# Nanobody replacements against 2,3,4,5-tetrahydropyridine-2,6-dicarboxylate N-succinyltransferase

Sequence of the bacterial target: MPVVVEDGAFIGSRSIIVEGVRIKKGAVIGANVTLTSSTPIIDVTGKEPVEVKGVVEENSVVIPGTRPKEFPSGIFNTPCALVIGKRKESTDEKTSLNDALRTFGVEV

Starting nanobody, numbered sequentially like the target: QVQLVESGGGLVQPGGSLRLSCAASGFTHPININAWFRQAPGKEREGVSWLISENGRTTYVDSVKDRFTISRHNANNTVYLQMNMLKPEDTAIYYCAAFVFPVERGKDKIYLYWGQGTQVTVSS

Predicted structure:
Amino acid sequence: MPVVVEDGAFIGSRSIIVEGVRIKKGAVIGANVTLTSSTPIIDVTGKEPVEVKGVVEENSVVIPGTRPKEFPSGIFNTPCALVIGKRKESTDEKTSLNDALRTFGVEV
Amino acid sequence: QVQLVESGGGLVQPGGSLRLSCAASGFTHPININAWFRQAPGKEREGVSWLISENGRTTYVDSVKDRFTISRHNANNTVYLQMNMLKPEDTAIYYCAAFVFPVERGKDKIYLYWGQGTQVTVSS
């Protein structure tokens, strides 16, 4: 499965997007985010948590995160991605991106 | 039994300050993200601030950035929201929230717990 990065999406430095992952229109991926088809993408912005894999929804602002996982030798944190905001719709893509980065303190 | 208890709400004049507290008890798993949400009259509940327990990273929505500060005192398991330079548009019920990522093999589950809410009113 190919990697798909839709129009207006931004991918921060040292981020890795692996085969099978889709980054939808206008999404903002911060620095050091690794997305595989199995990486949890957890949206914490709404009244209910939303967890998906393989897709970053339109205009999502994403940062690296971790979650605990049990192994035979104990509990250790493994990487995930956190959706911490949504980019506002705008006719000026550059301004909209800069606003999102400043607003959510996203390292790129 | 899991419990989040907010306090510190009230009536304040524009430009004033309040500090909200959220005491957590009864959690059997570590809290992964502490958050504050608010709901203004006639509006949907919206996120305001998040604190990621692992690394202490904080984030804020634009409308409160540089005015609000989320923090945590581990010794008393309490999260705070310091609100400065308050505006009438900050009037809302403020809810403490906790995201918990339980340890489960092969499954990704997330629990979101809520406090009862505390009213903040900014009015002359």
């Amino acid at each position: 499965m190919p990697v798909v990065v839709e129009d207006g999406a931004f991918i921060g430095s040292r981020s890795i997007i692996v085969e099978g992952v889709r980054i939808k229109k206008g999404a903002v991926i911060g620095a050091n985010v690794t997305l595989t088809s199995s990486t949890p993408i957890i949206d914490v912005t709404g009244k209910e948590p939303v967890e998906v894999k393989g897709v970053v929804e339109e205009n999502s602002v994403v940062i690296p995160g971790t979650r605990p996982k049990e192994f035979p030798s104990g509990i250790f944190n493994t990487p995930c991605a956190l959706v911490i905001g949504k980019r506002k719709e705008s006719t000026d893509e550059k301004t909209s991106l800069n606003d999102a980065l400043r607003t959510f303190g996203v390292e790129v | 039994q899991v419990q989040l208890v907010e306090s510190g709400g009230g009536l304040v004049q524009p430009g004033g300050s309040l500090r909200l507290s959220c005491a957590a008890s009864g959690f059997t798993h570590p809290i992964n993200i502490n958050a504050w949400f608010r709901q203004a009259p006639g509006k949907e509940r919206e996120g305001v601030s998040w604190l990621i327990s692992e690394n202490g990273r904080t984030t804020y929505v634009d409308s409160v950035k540089d005015r609000f500060t989320i923090s945590r005192h581990n010794a008393n398991n309490t999260v705070y929201l310091q609100m400065n330079m308050l505006k009438p548009e900050d009037t809302a019920i403020y809810y403490c929230a906790a995201f918990v990522f339980p340890v489960e093999r092969g499954k990704d589950k997330i629990y979101l717990y809520w406090g009862q809410g505390t009213q903040v009113t900014v009015s002359s």

All structures and binding outcomes here are computed predictions, not measurements.

## L112I

Problem: In the binder's CDR3, L112 rests against target P49. How does isoleucine compare?

Solution: The mutant comes out level in the prediction, and the parent sequence, the best design so far, stays. I112 still meets P49, which seems to accept either hydrophobic shape.

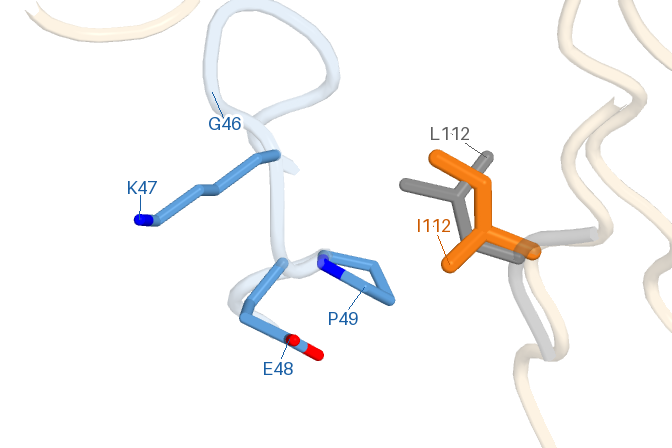
L112I beside target G46, K47, E48 and P49, with the old side chain gray, the new one orange and target residues blue. Here and below, any dashes link polar atoms that lie close in one sampled model; the text follows the consensus of the predictions, so the two can differ.

## F99L

Problem: Binder F99, in CDR3, lies against target V44 and P49. What happens with leucine?

Solution: The calculation strongly disfavors it. No reliable pose emerges, suggesting that this nonpolar patch needs the broad phenyl ring more than hydrophobicity alone.

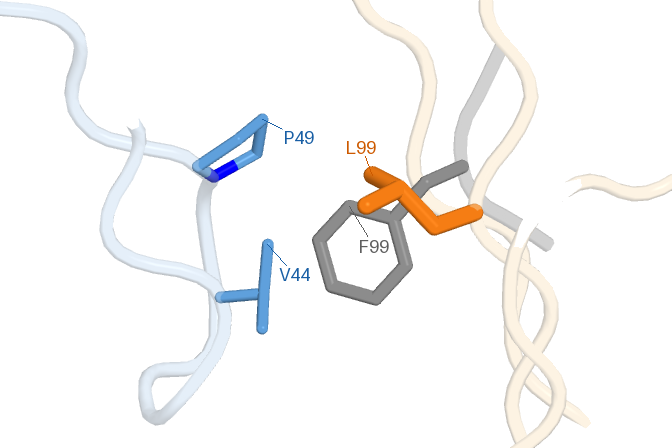
F99L with target V44 and P49.

## P102Y

Problem: Binder P102, in CDR3, has no lasting contact with the target. What does tyrosine do here?

Solution: Predicted binding is essentially unchanged, and the replacement is not kept. Y102 only grazes target P68, probably burying too little surface to matter. A new backbone hydrogen bond from binder G106 to target E70 brings no evident gain.

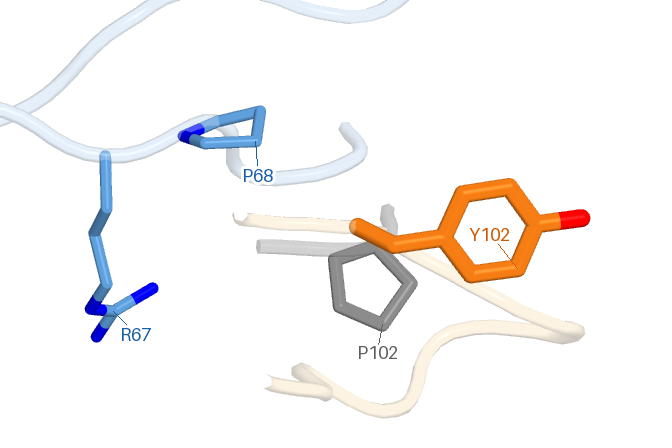
P102Y near target R67 and P68.

## I33D, V103I and R105P

Problem: Binder I33, in CDR1, contacts target V44 and L82. In CDR3, V103 sits against target P68, K69, E70 and I75, while R105 brushes E70. How do these replacements fare together?

Solution: The mutant falls far behind in the prediction and has no dependable pose. Aspartate against nonpolar residues is a plausible cause, but the CDR3 replacements could also contribute.

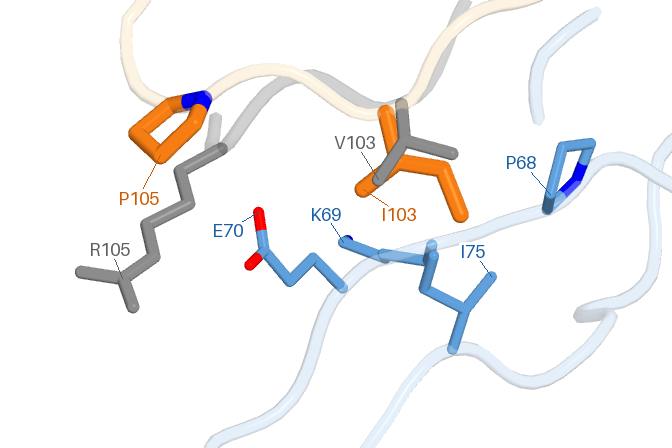
V103I and R105P, overlaid on the earlier pose, with target P68, K69, E70 and I75.

## D108S

Problem: Binder D108, in CDR3, leans on target R67 and lies near target E51, which is also negative. What follows from serine?

Solution: This mutant is predicted to bind more tightly and becomes the parent sequence. S108 keeps the R67 contact and hydrogen-bonds to the backbone of target P68. Binder G106 gains a backbone bond to target E70, while binder K109 loses its own to R67. Relief of charge repulsion and a compact hydroxyl probably both help.

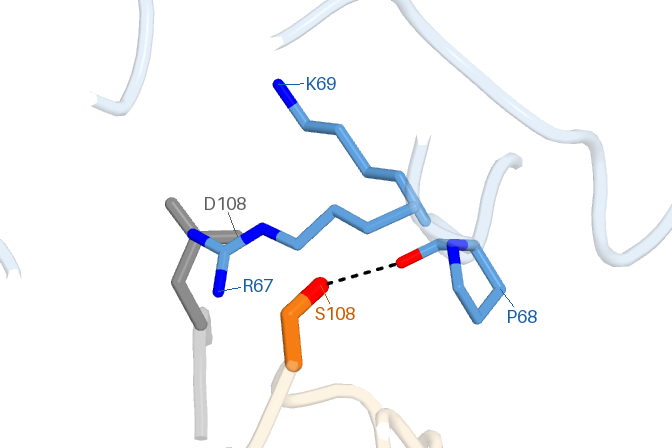
D108S near target R67, P68 and K69, with the old binder overlaid on the new pose.

## I52R

Problem: Binder I52, in CDR2, lightly touches target I63 and L82. How does arginine fare?

Solution: Predicted binding is much weaker, with no convincing pose. A long, charged side chain is probably a poor match for these nonpolar neighbors.

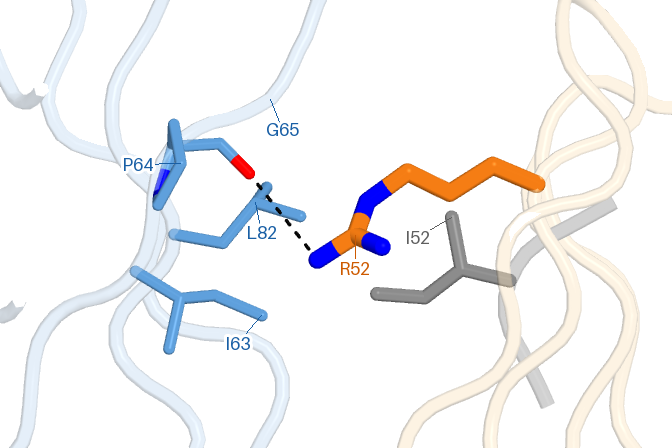
I52R with target I63, P64, G65 and L82.

## S108T

Problem: Binder S108 contacts target R67 and hydrogen-bonds to the backbone of target P68. What does threonine's extra methyl group do?

Solution: The calculation disfavors it, so serine stays. T108 preserves both interactions and also presses against P68, so the contacts do not explain the decline. Branching may strain the loop.

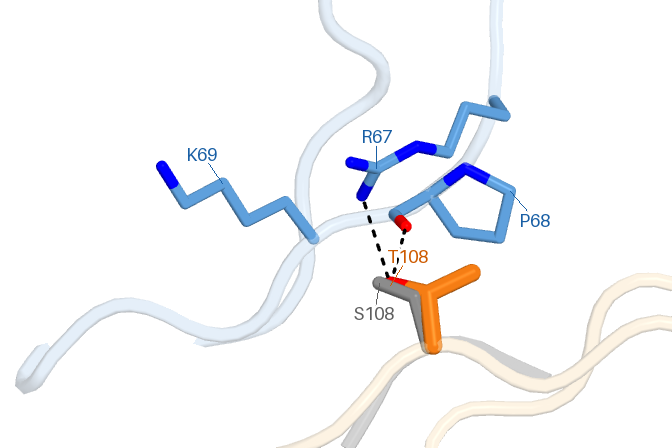
S108T beside target R67, P68 and K69.

## R57F

Problem: In CDR2, binder R57 touches target I63 and hydrogen-bonds to the backbone of target G105. How does phenylalanine compare?

Solution: It comes out ahead in the prediction and joins S108 in the parent sequence. F57 gives up the hydrogen bond but lies against both I63 and G105. Binder I52 now packs against I63, and binder T59 bonds to the backbone of target F104. An aromatic ring seems to suit this nonpolar surface better than a charge does.

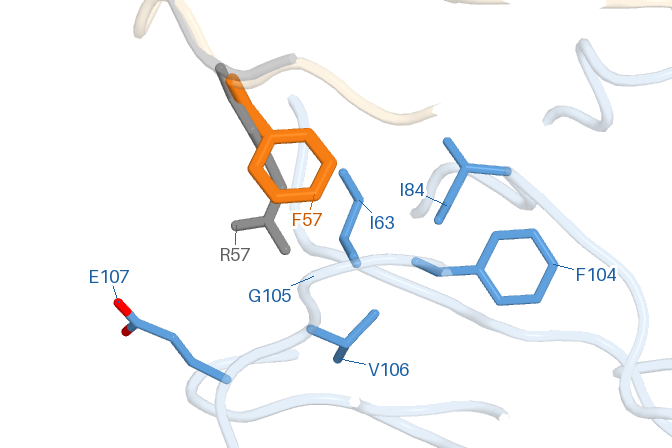
R57F with target I63, I84, F104 and G105.

## H29F, I110V and L112V

Problem: Binder H29, in CDR1, makes no consistent target contact. In CDR3, I110 meets target I42, P49 and E51, and L112 meets target K47 and P49. What is the combined effect?

Solution: The calculation favors the mutant, and all three replacements enter the parent sequence. F29 stays off the interface, V110 keeps I42 and P49 but leaves E51, and V112 touches target E48 and P49. Binder W114 gains a hydrogen bond to the K47 backbone, while binder W50 and I52 lose packing against target V44 and I63, respectively. Shorter side chains may let CDR3 settle closer, but no replacement can be credited individually.

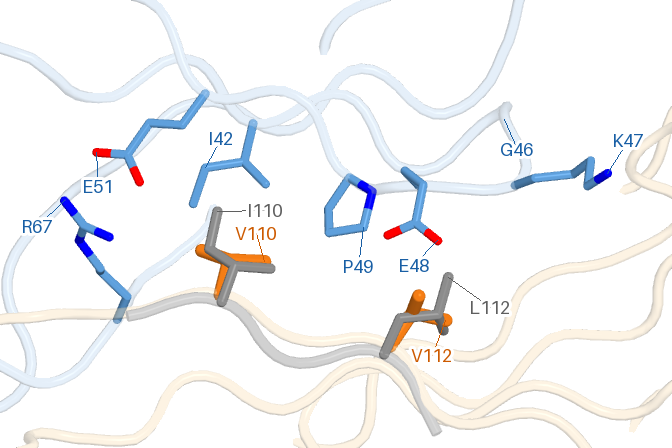
I110V and L112V with target I42, K47, E48, P49 and E51.

## F57D, S108A and Y111E

Problem: Binder F57 covers target I63 and G105, S108 engages target R67 and P68, and Y111, in CDR3, skims target P49. How does this combination fare?

Solution: Binding is predicted to be weaker, and the parent sequence stands. D57 has no stable contact, A108 only brushes R67, and E111 still skims P49. Binder T59 and G106 lose their hydrogen bonds, though binder K65 and P102 gain bonds to target R102 and R67, respectively. Losing the ring and the hydroxyl may outweigh these gains, but the effects cannot be separated.

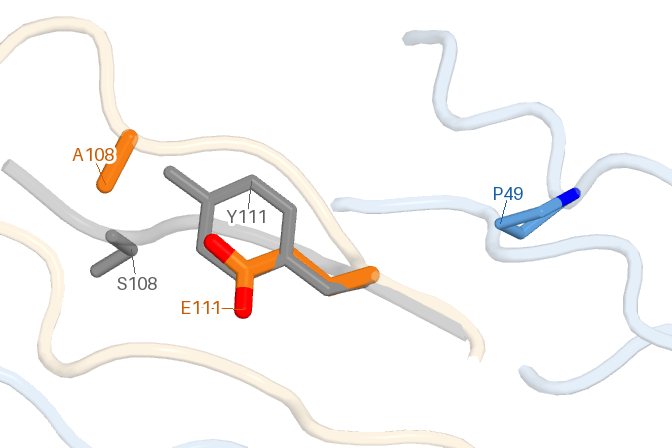
S108A and Y111E with target P49, the old binder overlaid on the new pose.

## N32D

Problem: Binder N32, in CDR1, has no persistent target contact. What happens with aspartate?

Solution: The mutant comes out behind in the prediction and is dropped. D32 makes no steady contact either, and binder V112 loses touch with target E48. The contacts offer no clear explanation.

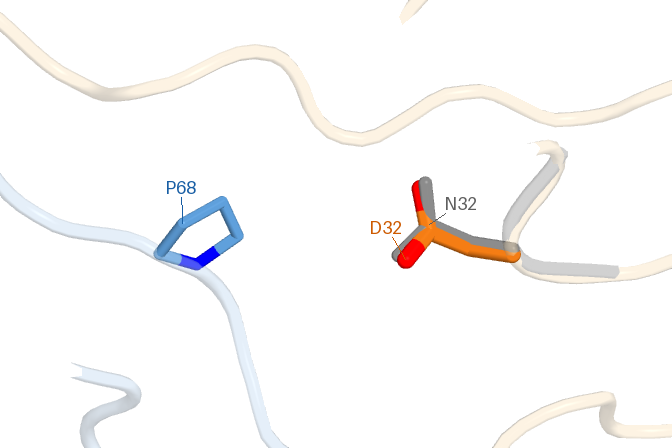
N32D with target P68.

## F57G

Problem: Binder F57 rests on target I63 and G105. What follows when glycine takes its place?

Solution: The mutant is predicted to bind far more weakly. G57 loses those contacts, binder T59 and D62 lose hydrogen bonds to target F104 and T103, and binder W50 leaves target T45. The ring probably helps seat this whole side of the nanobody.

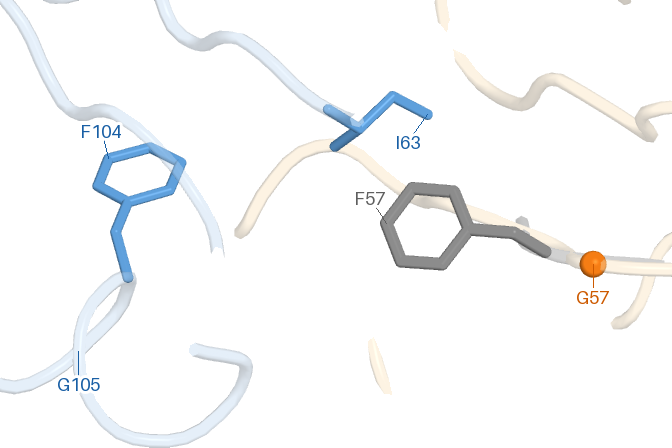
F57G with target I63, F104 and G105.

## W50K

Problem: Binder W50, in CDR2, hydrogen-bonds to the backbone of target V44 and lies against target T45. How does lysine compare?

Solution: It is heavily disfavored by the calculation, which finds no trustworthy pose. Lysine can donate hydrogen bonds, but it likely cannot replace a rigid indole that supplies both a positioned donor and a flat packing surface.

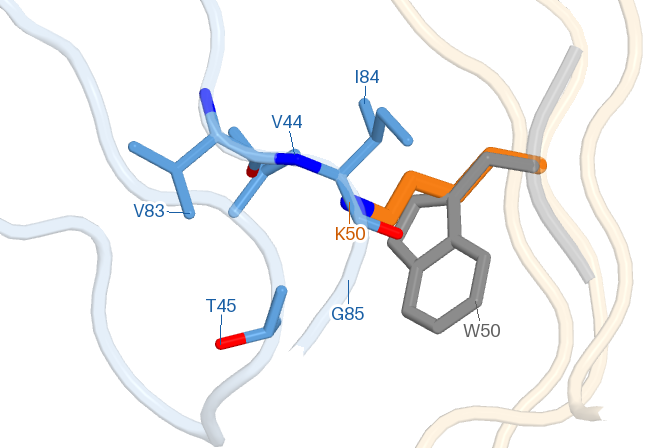
W50K, overlaid on the earlier pose, with target V44, T45 and I84.

## I52E

Problem: Binder I52 sits against target L82 in the current parent sequence. What does glutamate do?

Solution: The mutant lands far behind in the prediction, without a settled pose. Since arginine does likewise, this site appears to prefer a nonpolar side chain to a charge of either sign.

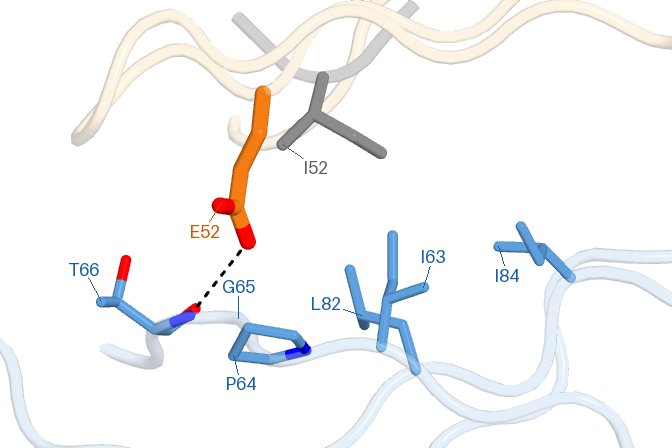
I52E with target I63, T66, L82 and I84.

## F99P

Problem: Binder F99 still spans target V44 and P49. How does proline fare?

Solution: Much weaker binding is predicted, and no pose is reliable. Like leucine, proline lacks the aromatic face that seems to matter here, and it may also distort the start of CDR3.

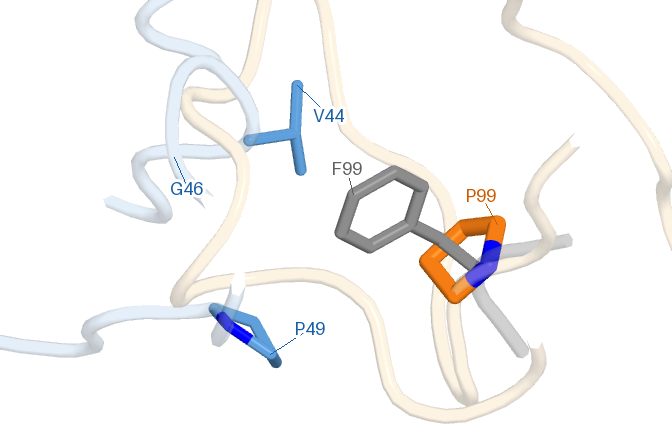
F99P, overlaid on the earlier pose, with target V44, G46 and P49.

## I33M

Problem: Binder I33 nestles against target V44 and L82. What happens with methionine, which is also nonpolar?

Solution: The calculation disfavors it by a wide margin. M33 keeps V44 but loses L82. Binder W50 gives up its V44 hydrogen bond and T45 contact for target I84, and binder F37 leaves target G46. This rearrangement suggests that isoleucine's compact, branched shape keeps the interface aligned.

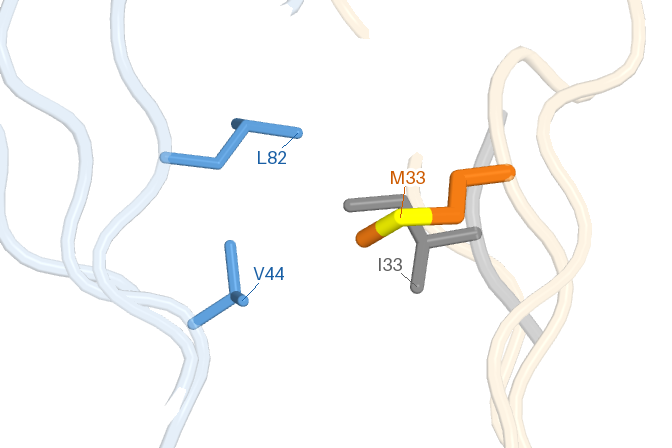
I33M with target V44 and L82.

## F57D, T59V and S108N

Problem: Binder F57 touches target I63 and G105. T59, also in CDR2, meets target I84 and F104 and bonds to the F104 backbone, while S108 engages target R67 and P68. What do these replacements do together?

Solution: The mutant comes out behind in the prediction and is set aside. D57 again makes no lasting contact, V59 keeps the packing without the hydrogen bond, and N108 merely grazes target E51. Binder D62 also loses its bond to target T103. Despite some new contacts elsewhere, any of these losses could contribute.

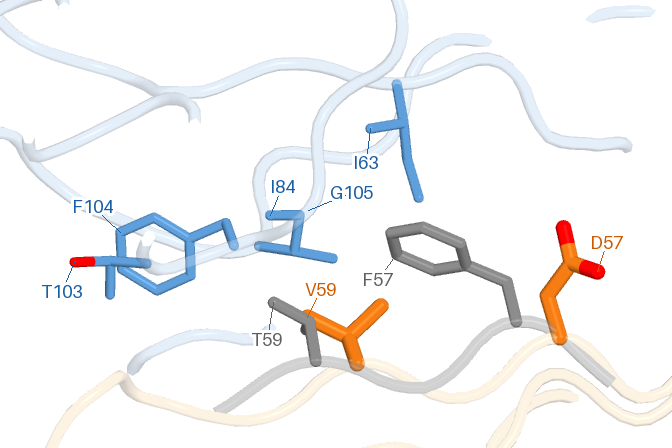
T59V and F57D with target I63, I84, T103, F104 and G105.

## F99W, G106R and S108L

Problem: In CDR3, binder F99 contacts target V44 and P49, G106 bonds through its backbone to target E70, and S108 engages target R67 and P68. How do larger residues fare at all three?

Solution: The mutant is predicted to bind much more weakly and has no credible pose. Crowding or a changed loop shape is plausible, though no single replacement can be blamed.

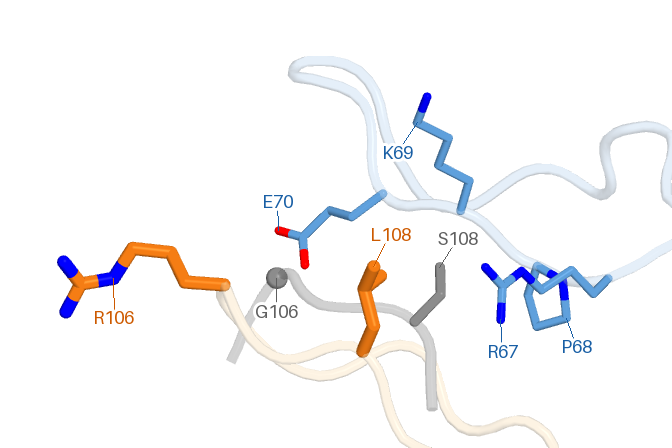
S108L and G106R, overlaid on the earlier pose, with target R67, P68, K69 and E70.

## What the predictions favor

The best design carries H29F, R57F, D108S, I110V and L112V. It comes out far ahead of the starting nanobody in the prediction, with a confidently modeled interface.

Final sequence: QVQLVESGGGLVQPGGSLRLSCAASGFTFPININAWFRQAPGKEREGVSWLISENGFTTYVDSVKDRFTISRHNANNTVYLQMNMLKPEDTAIYYCAAFVFPVERGKSKVYVYWGQGTQVTVSS

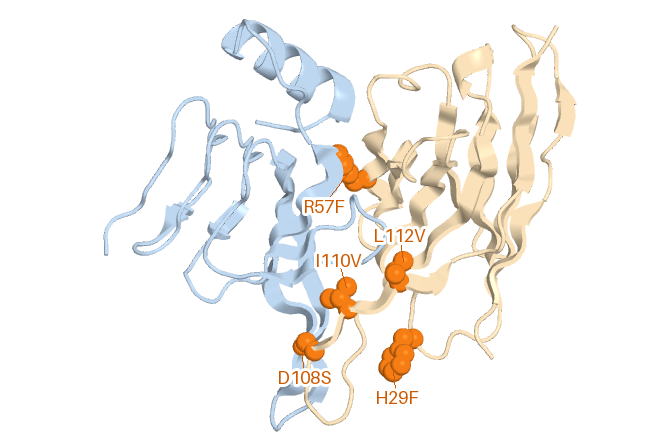
The final complex, with the target pale blue, the binder pale orange and side chains that differ from the start as orange spheres.

The predictions favor a closely fitted nonpolar core over target V44, T45, P49 and L82, formed by binder I33, W50, I52 and F99. These positions appear to need branched aliphatic residues at 33 and 52, an indole that bonds to the target backbone at 50, and a phenyl ring at 99.

Around that core, the calculation favors an aromatic residue at binder 57 over target I63 and G105, and a small, neutral serine at 108 bonding to the backbone of target P68. Valines at binder 110 and 112 suit the surface around target P49, although they are favored only as a group with F29. Binder 102 has little predicted effect when changed to tyrosine.

The replacements to avoid, by these predictions, are charges at binder 50 or 52, leucine or proline at 99, methionine at 33, glycine at 57, and aspartate or threonine at 108. Aspartate at 32 is also disfavored, even without a direct target contact.